# Editing a nanobody against a Rhizoctonia solani ubiquitin-like protein

The target was a ubiquitin-like domain-containing protein from Rhizoctonia solani.

Target sequence: MQLRIQLITQEVKTIEIHEFTMVYELQAALQEKGLPYKKLWHAGMRLDDKLGMSLHELNVTADSVVIASNE

Starting nanobody, numbered sequentially: QVQLVESGGGLVQAGGSLRLSCTASGRTSSINHIAWFRQAPGKEREFLATVFWSNGITYYMDSVKGRFTISRDKGKNTVYLQMDSLKPEDTAVYYCTARLSPASRVFYWGQGTQVTVSS

Folding the sequences together gives this model.
């Protein structure tokens, strides 16, 4: 799926990723694209303390926006 | 398909060290990354560290950074987890897992190796 990543600058990036991807894999994929943001949010909830859960388990879908920040 | 076998677990005193090994067999040329997880009794399985196969880039859970080191030996199809300054709370079954492609829906898991840290 094409997942939308919104930066604190309001810029939106997209990343091709699978719904069974774990959060740690998403962080690593973002880092590879030059976006080493470790702080991730979805629907007001922290994702970066759930590294071993899949996007599917966290109800992250193609319609979702994940917010990424440096801190 | 790939098979993973963990080894190197055991009993160790607090402050001690262990080196875990994860050896892959089968379609090992397709491995994207190998990661270590652990699961203590009554707790959720937790991610520890991963290494990407082609470029060797590593990623760690913050709580183990500086104590645990993940590395790979591509010639032996083996990933290591060096665990230093072990604490009783590190007691768990340690699993390695592999994903063959970022698009794959499946993780391949080993059977686990027990690590017990006594005070």
């Amino acid at each position: 799926m094409q997942l939308r990543i919104q930066l604190i600058t309001q810029e939106v990036k997209t990343i091709e990723i699978h719904e069974f991807t774990m959060v740690y894999e998403l962080q690593a994929a973002l880092q590879e694209k030059g976006l080493p943001y470790k702080k991730l949010w979805h629907a007001g909830m922290r994702l970066d303390d759930k590294l071993g859960m899949s996007l599917h388990e966290l109800n992250v879908t193609a319609d979702s926006v994940v917010i990424a920040s440096n801190e | 398909q790939v098979q993973l076998v963990e080894s190197g677990g055991g009993l160790v005193q607090a402050g001690g060290s262990l080196r875990l090994s994860c050896t892959a067999s089968g379609r090992t040329s397709s491995i994207n990354h190998i990661a270590w997880f652990r699961q203590a009794p009554g707790k959720e399985r937790e991610f520890l560290a991963t290494v990407f196969w082609s470029n060797g880039i590593t990623y760690y859970m913050d709580s183990v950074k500086g104590r645990f080191t993940i590395s790979r030996d591509k010639g032996k199809n083996t990933v290591y987890l060096q665990m230093d300054s072990l604490k009783p709370e590190d007691t768990a079954v340690y699993y390695c897992t592999a994903r063959l492609s970022p698009a794959s829906r499946v993780f391949y898991w080993g059977q686990g190796t027990q690590v017990t840290v006594s005070s």

The structures and outcomes here are all model predictions, untested by experiment.

## Around the target's M22, Y24 and E25

Step 1 made the edits T50R, I57T and F107L. In the binder's CDR2, T50 lay against target Y24 and I57 grazed target Q31, while F107 in CDR3 rested on target M22. Predicted affinity went down, and the starting design remained the baseline. The model could not place the variant reliably. Arginine may have crowded Y24, or leucine covered M22 less well.

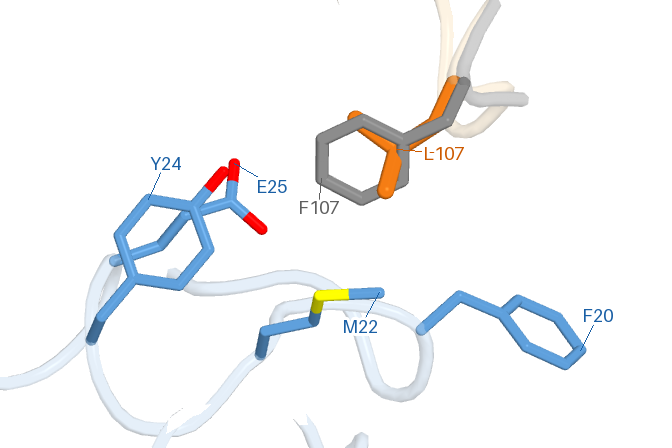
F107L overlaid on the earlier pose near target M22, with the old side chain gray, the new one orange and target residues blue. Throughout, dashed lines are the polar contacts of just the one model drawn; the text goes by what most predictions agree on, which may be fewer bonds.

Step 2 combined H33N, R99K and R105F. H33 in CDR1 hydrogen-bonded to target Y24 and touched E25. In CDR3, R99 formed a salt bridge with target E25 and a hydrogen bond to the F20 backbone, and R105 leaned on F20. The set was flagged for a large predicted affinity loss and dropped. No dependable pose emerged. Lysine keeps the charge but lacks arginine's branched tip, so it may not have reached both partners.

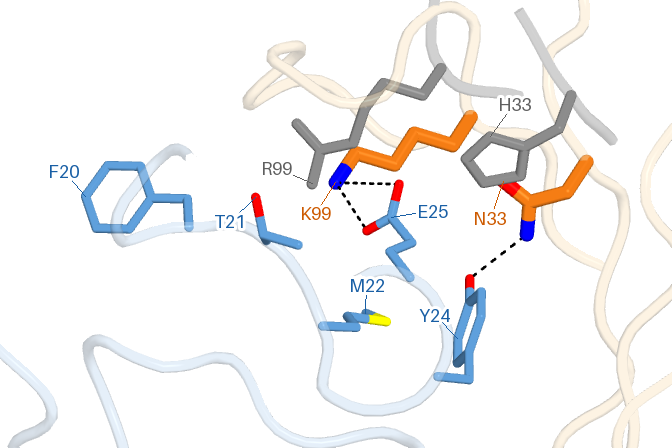
R99K and H33N near target F20, Y24 and E25.

Step 3 tried R99H alone, replacing the arginine that linked target F20 and E25. With this edit, engagement was expected to be severely impaired, so the baseline stood. The binding position became uncertain. Histidine is shorter and mostly uncharged, which suggested that the site needed arginine's reach, its charge or both.

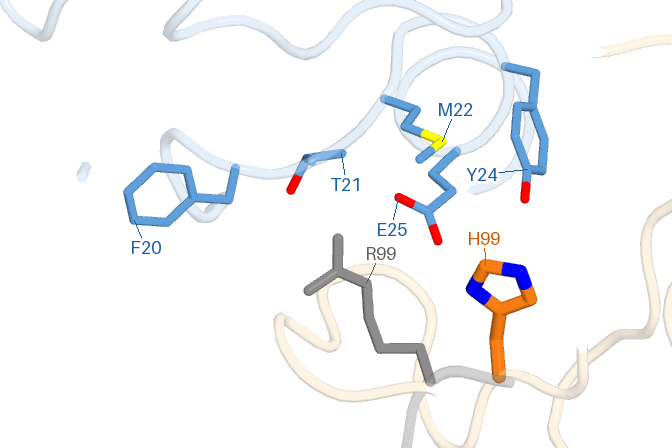
R99H near target F20 and E25.

Step 4 introduced A35R, I57L and F107I. Binder A35 sat against target Y24, I57 brushed Q31, and F107 covered M22. Computed affinity fell sharply, and the edits were discarded. The complex was left unresolved. A long, charged side chain may not have fitted where alanine met Y24, though the other edits could have contributed.

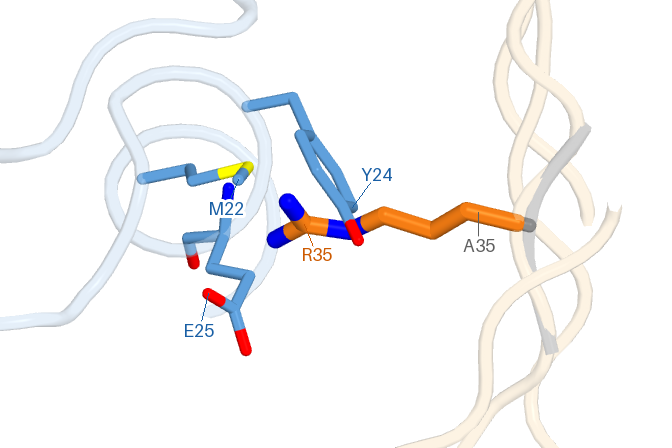
A35R overlaid on the earlier pose near target Y24.

## CDR1 and CDR2 along the target's helix

Step 5 made H33N, N55G and I57S. Binder H33 hydrogen-bonded to target Y24, N55 had no lasting contact, and I57 only skimmed target Q31. The model flagged a possible affinity gain, and this variant became the baseline. N33 hydrogen-bonded to both Y24 and E25 of the target, S57 hydrogen-bonded to E32, and G55 stayed clear. Binder A103 picked up target H18, while R99 lost some packing on E25. Small hydrogen-bond donors plausibly suited the helix's glutamates, although no edit was isolated.

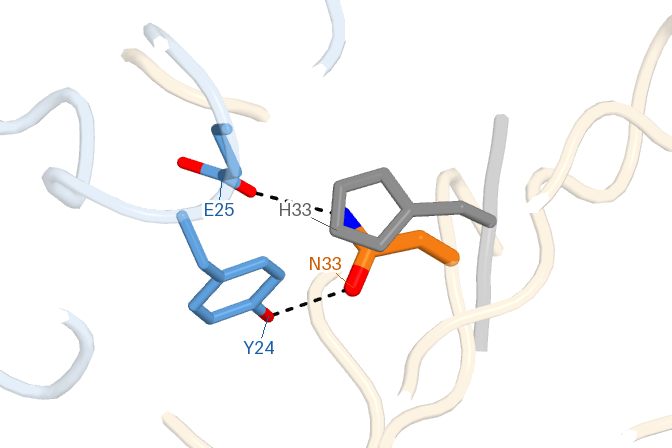
H33N beside target Y24 and E25.

Step 6 tried N33S, S57R and A103R, where the old residues had met target Y24 and E25, E32, and H18, respectively. Engagement was predicted to be roughly preserved, and the baseline was kept. S33 bonded only to target Y24, R57 switched to Q31, and R103 still touched H18. Binder F47 and F52 gained packing, while A35 and F37 lost Y24 and T58 lost a backbone bond to target Q31. The gains and losses apparently balanced.

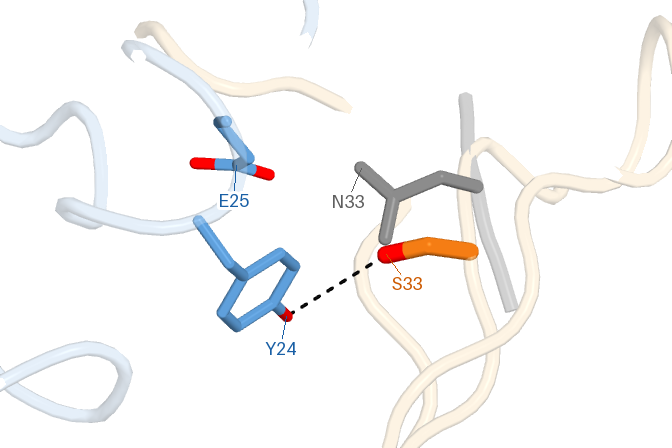
N33S beside target Y24 and E25.

Step 7 combined N33M, P102W and R105V. Binder N33 held its two hydrogen bonds, P102 paired backbone to backbone with target T21, and R105 touched target F20. Predicted affinity declined, so the baseline stayed. M33 lay on target E25 and A28, W102 on E25 and A29, and V105 on F20. Binder F52 reached target E32, but A103 left H18. Greasy contacts had replaced hydrogen bonds, probably a poor exchange on this polar surface.

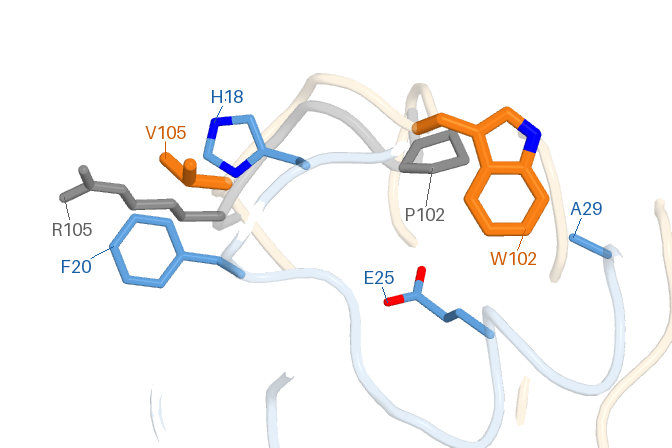
P102W and R105V near target H18, F20, E25 and A29, with the old binder overlaid on the new pose.

Step 8 made the single edit Y59H in CDR2. The tyrosine hydrogen-bonded to target Q27 and lay across Q27, A28 and L51. The model flagged a possible affinity loss, and the edit was not kept. H59 bonded to both Q27 and Q31 but no longer touched L51. That hydrophobic contact may have been worth more than the extra hydrogen bond.

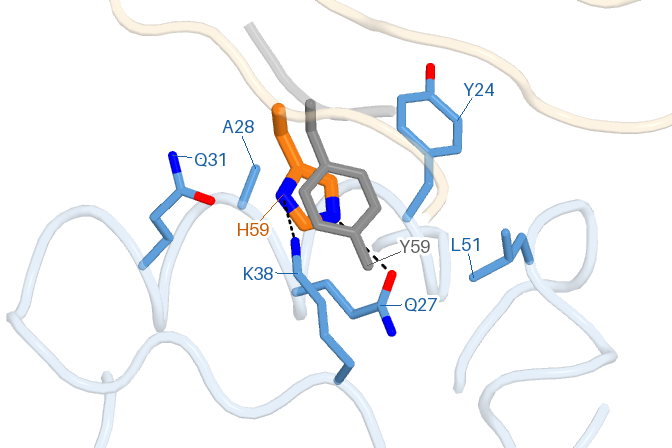
Y59H near target Q27, A28, Q31 and L51.

Step 9 tested N32Y alone, at a CDR1 asparagine that scarcely reached target E25. With this edit, engagement was expected to be enhanced, and it joined the baseline. Y32 settled against E25, and binder F52 and R99 also gained packing there. The ring probably helped enclose the glutamate and support its salt bridge.

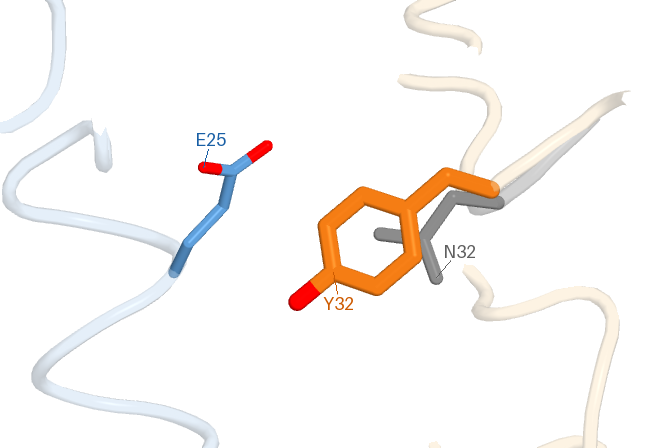
N32Y beside target E25.

## CDR3 and the target's H18 to M22 loop

Step 10 introduced Y59F, R99Q and S104T. Binder Y59 rested on target Q27 and A28, R99 linked F20 with E25 and touched M22, and S104 grazed F20. Computed affinity dropped steeply, and the baseline held. No trustworthy pose was found. Glutamine cannot form a salt bridge, making R99Q the likeliest cause in light of step 3.

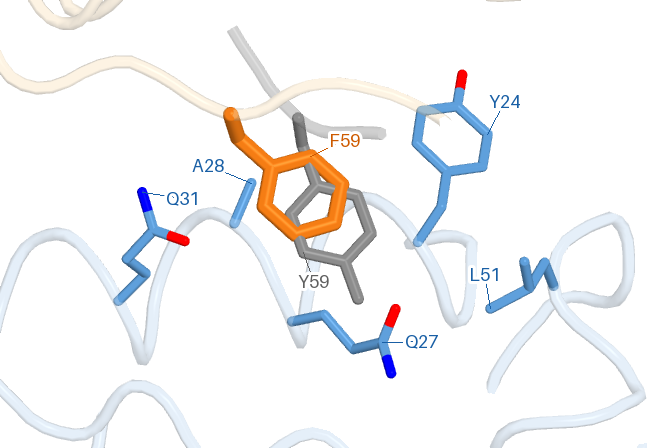
Y59F near target Q27, A28 and L51.

Step 11 made N33Q, A103P and F107I. Binder N33 bonded to target Y24 and E25, A103 touched H18, and F107 lay on M22. The trio was flagged for a large predicted affinity loss and set aside. Its placement was uncertain. Glutamine may have overshot its partners, proline distorted CDR3, or isoleucine fitted M22 poorly.

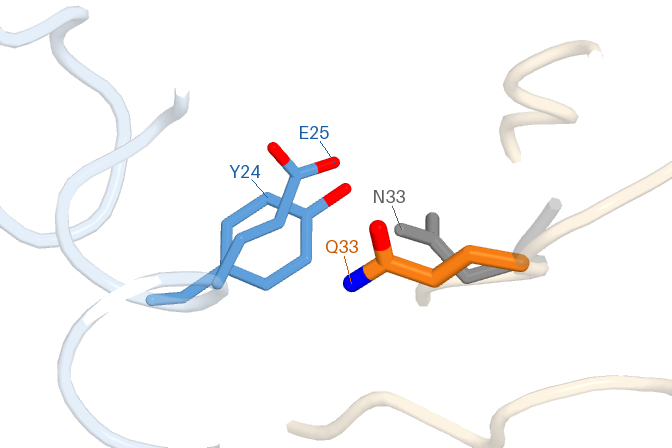
N33Q overlaid on the earlier pose near target Y24 and E25.

Step 12 combined S57T, S104R and R105S. Binder S57 hydrogen-bonded to target E32, S104 brushed target F20, and R105 pressed against it. If the binder took on these edits, engagement was predicted to be enhanced, so they entered the baseline. T57 kept the hydrogen bond and added packing on E32, presumably through its methyl group. R104 and S105 met F20 much as their predecessors had, and binder P102 gained a backbone bond to it. A better-seated CDR3 may have helped, but credit could not be assigned.

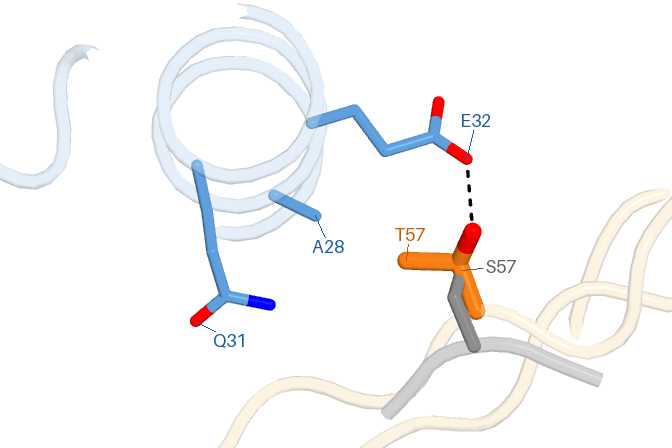
S57T near target Q31 and E32.

Step 13 tried R99M, P102Q and S105F. Binder R99 linked target F20 and E25, P102 touched H18 and paired with the F20 and T21 backbone, and S105 lay on F20. Predicted affinity fell a long way, and the edits were dropped. The model settled on no reliable pose. Methionine offered length without charge, and losing proline may have loosened the loop.

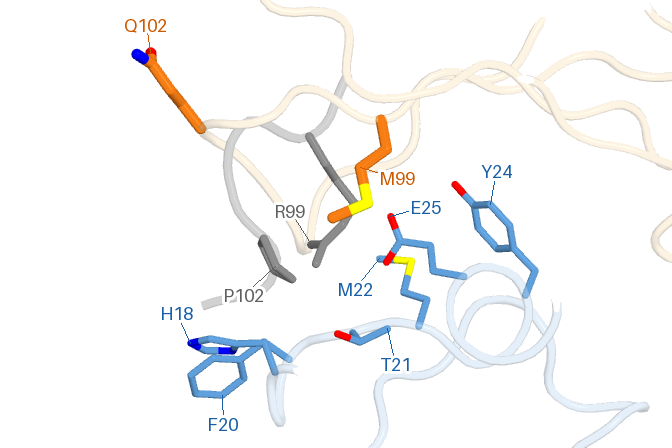
R99M and P102Q near target H18, F20, T21 and E25.

## Aromatic and charged contacts across the interface

Step 14 introduced A35Y, T50W and Y59H. Binder A35 and T50 both adjoined target Y24, and Y59 spanned Q27, A28 and L51. The model flagged a possible large affinity loss, leaving the baseline unchanged. No convincing complex formed. Two big rings probably filled the space Y24 needed, and Y59H had already been unfavorable alone.

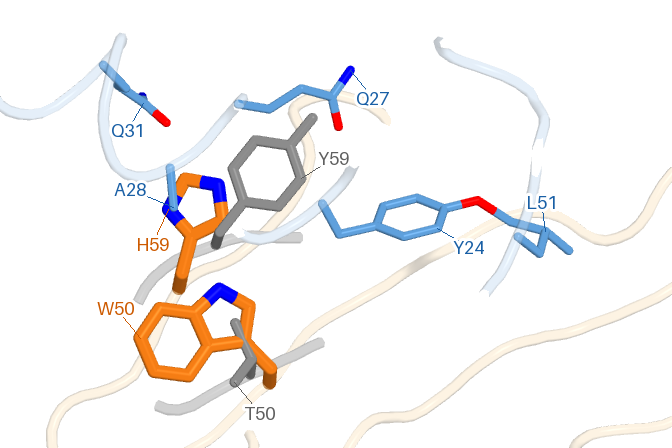
Y59H and T50W near target Y24, Q27 and L51.

Step 15 made Y32W, R99N and S105F. Binder Y32 lay on target E25, R99 linked it with F20, and S105 touched F20. With these edits, engagement was expected to be severely impaired, and they were not retained. The pose was again uncertain. Short, neutral asparagine at 99 could account for that, so little was learned about the new rings.

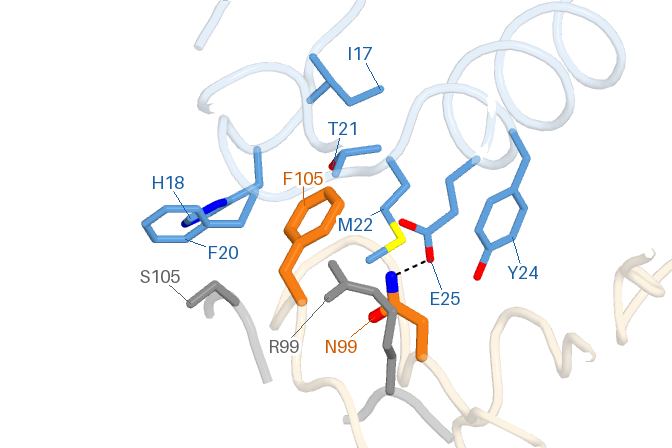
R99N and S105F near target F20 and E25.

Step 16 tested Y59W alone, replacing the ring on target Q27, A28 and L51. Computed affinity went sharply down, and tyrosine stayed. W59 hydrogen-bonded to Q27 and touched A28, Q31 and K38 but, like histidine, missed L51. Binder T57 and R99 lost packing on target E32 and E25, and T58 lost its backbone bond to Q31. The bulkier ring seemed to unsettle the wider interface.

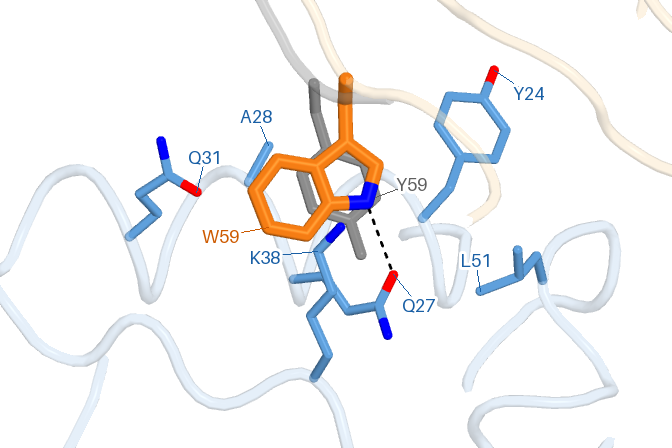
Y59W near target Q27, Q31, K38 and L51.

Step 17 combined F52Y, Y59D and F107R. Binder F52 rested on target E25 and A28, Y59 on Q27, A28 and L51, and F107 on M22. A large predicted affinity loss was flagged, and the baseline remained. The variant could not be positioned with confidence. Replacing two rings with charges likely sacrificed hydrophobic packing.

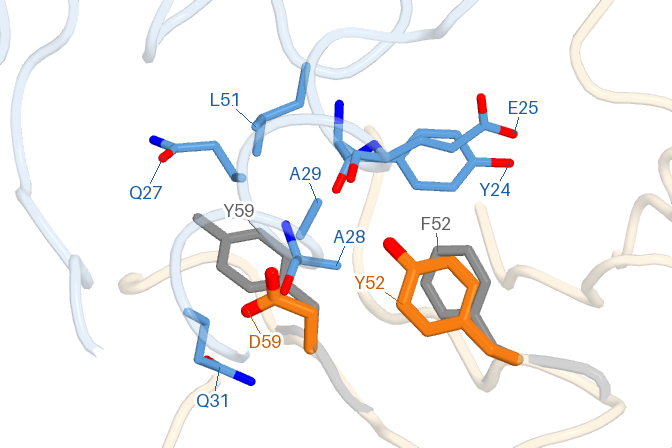
Y59D and F52Y overlaid on the earlier pose near target E25, A28 and L51.

Step 18 made N33D, R99K and P102T. Binder N33 bonded to target Y24 and E25, R99 linked F20 and E25, and P102 paired with the F20 and T21 backbone. With this set, engagement was predicted to be badly impaired, and it was discarded. No dependable pose resulted. Aspartate may have repelled E25 just as the arginine was removed.

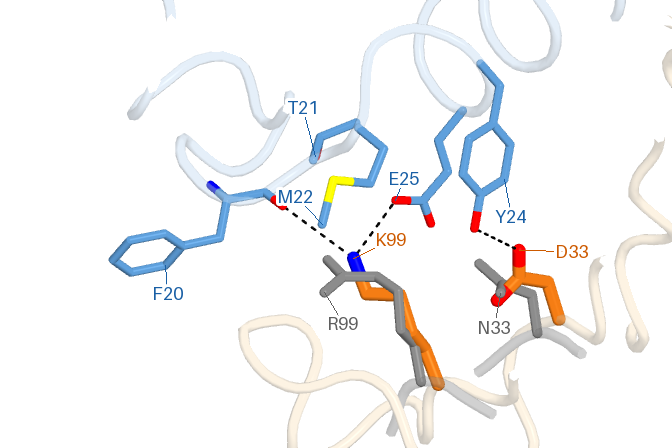
R99K and N33D near target F20, Y24 and E25.

## The complete interface

The best design came from step 12 and carried N32Y, H33N, N55G, I57T, S104R and R105S. Its interface was modelled with confidence, and it was predicted to bind far better than the start.

Final sequence: QVQLVESGGGLVQAGGSLRLSCTASGRTSSIYNIAWFRQAPGKEREFLATVFWSGGTTYYMDSVKGRFTISRDKGKNTVYLQMDSLKPEDTAVYYCTARLSPARSVFYWGQGTQVTVSS

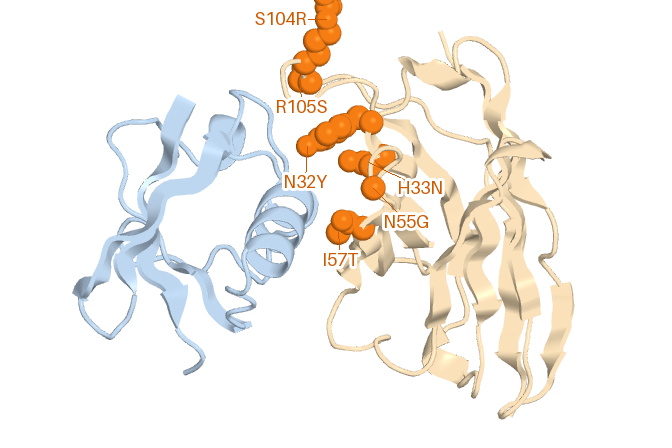
The final complex, with the target pale blue, the binder pale orange and side chains that differ from the start as orange spheres.

The predictions favored a binder built around target Y24 and E25. At E25, that meant arginine at binder position 99, a compact hydrogen-bonding residue at 33, and the rings of Y32 and F52. Around Y24, it meant small residues at 35 and 50 beside framework F37 and F47. Elsewhere, the favored design had Y59 reaching target L51, T57 bonding to target E32, F107 covering target M22, and P102 pairing with the target's loop backbone.

The clearest things to avoid were replacing R99 and swapping Y59 for histidine or tryptophan. Bulk at 35 or 50, an acid at 33, and replacing P102 or F107 also looked unfavorable, although those edits were only tried in combination.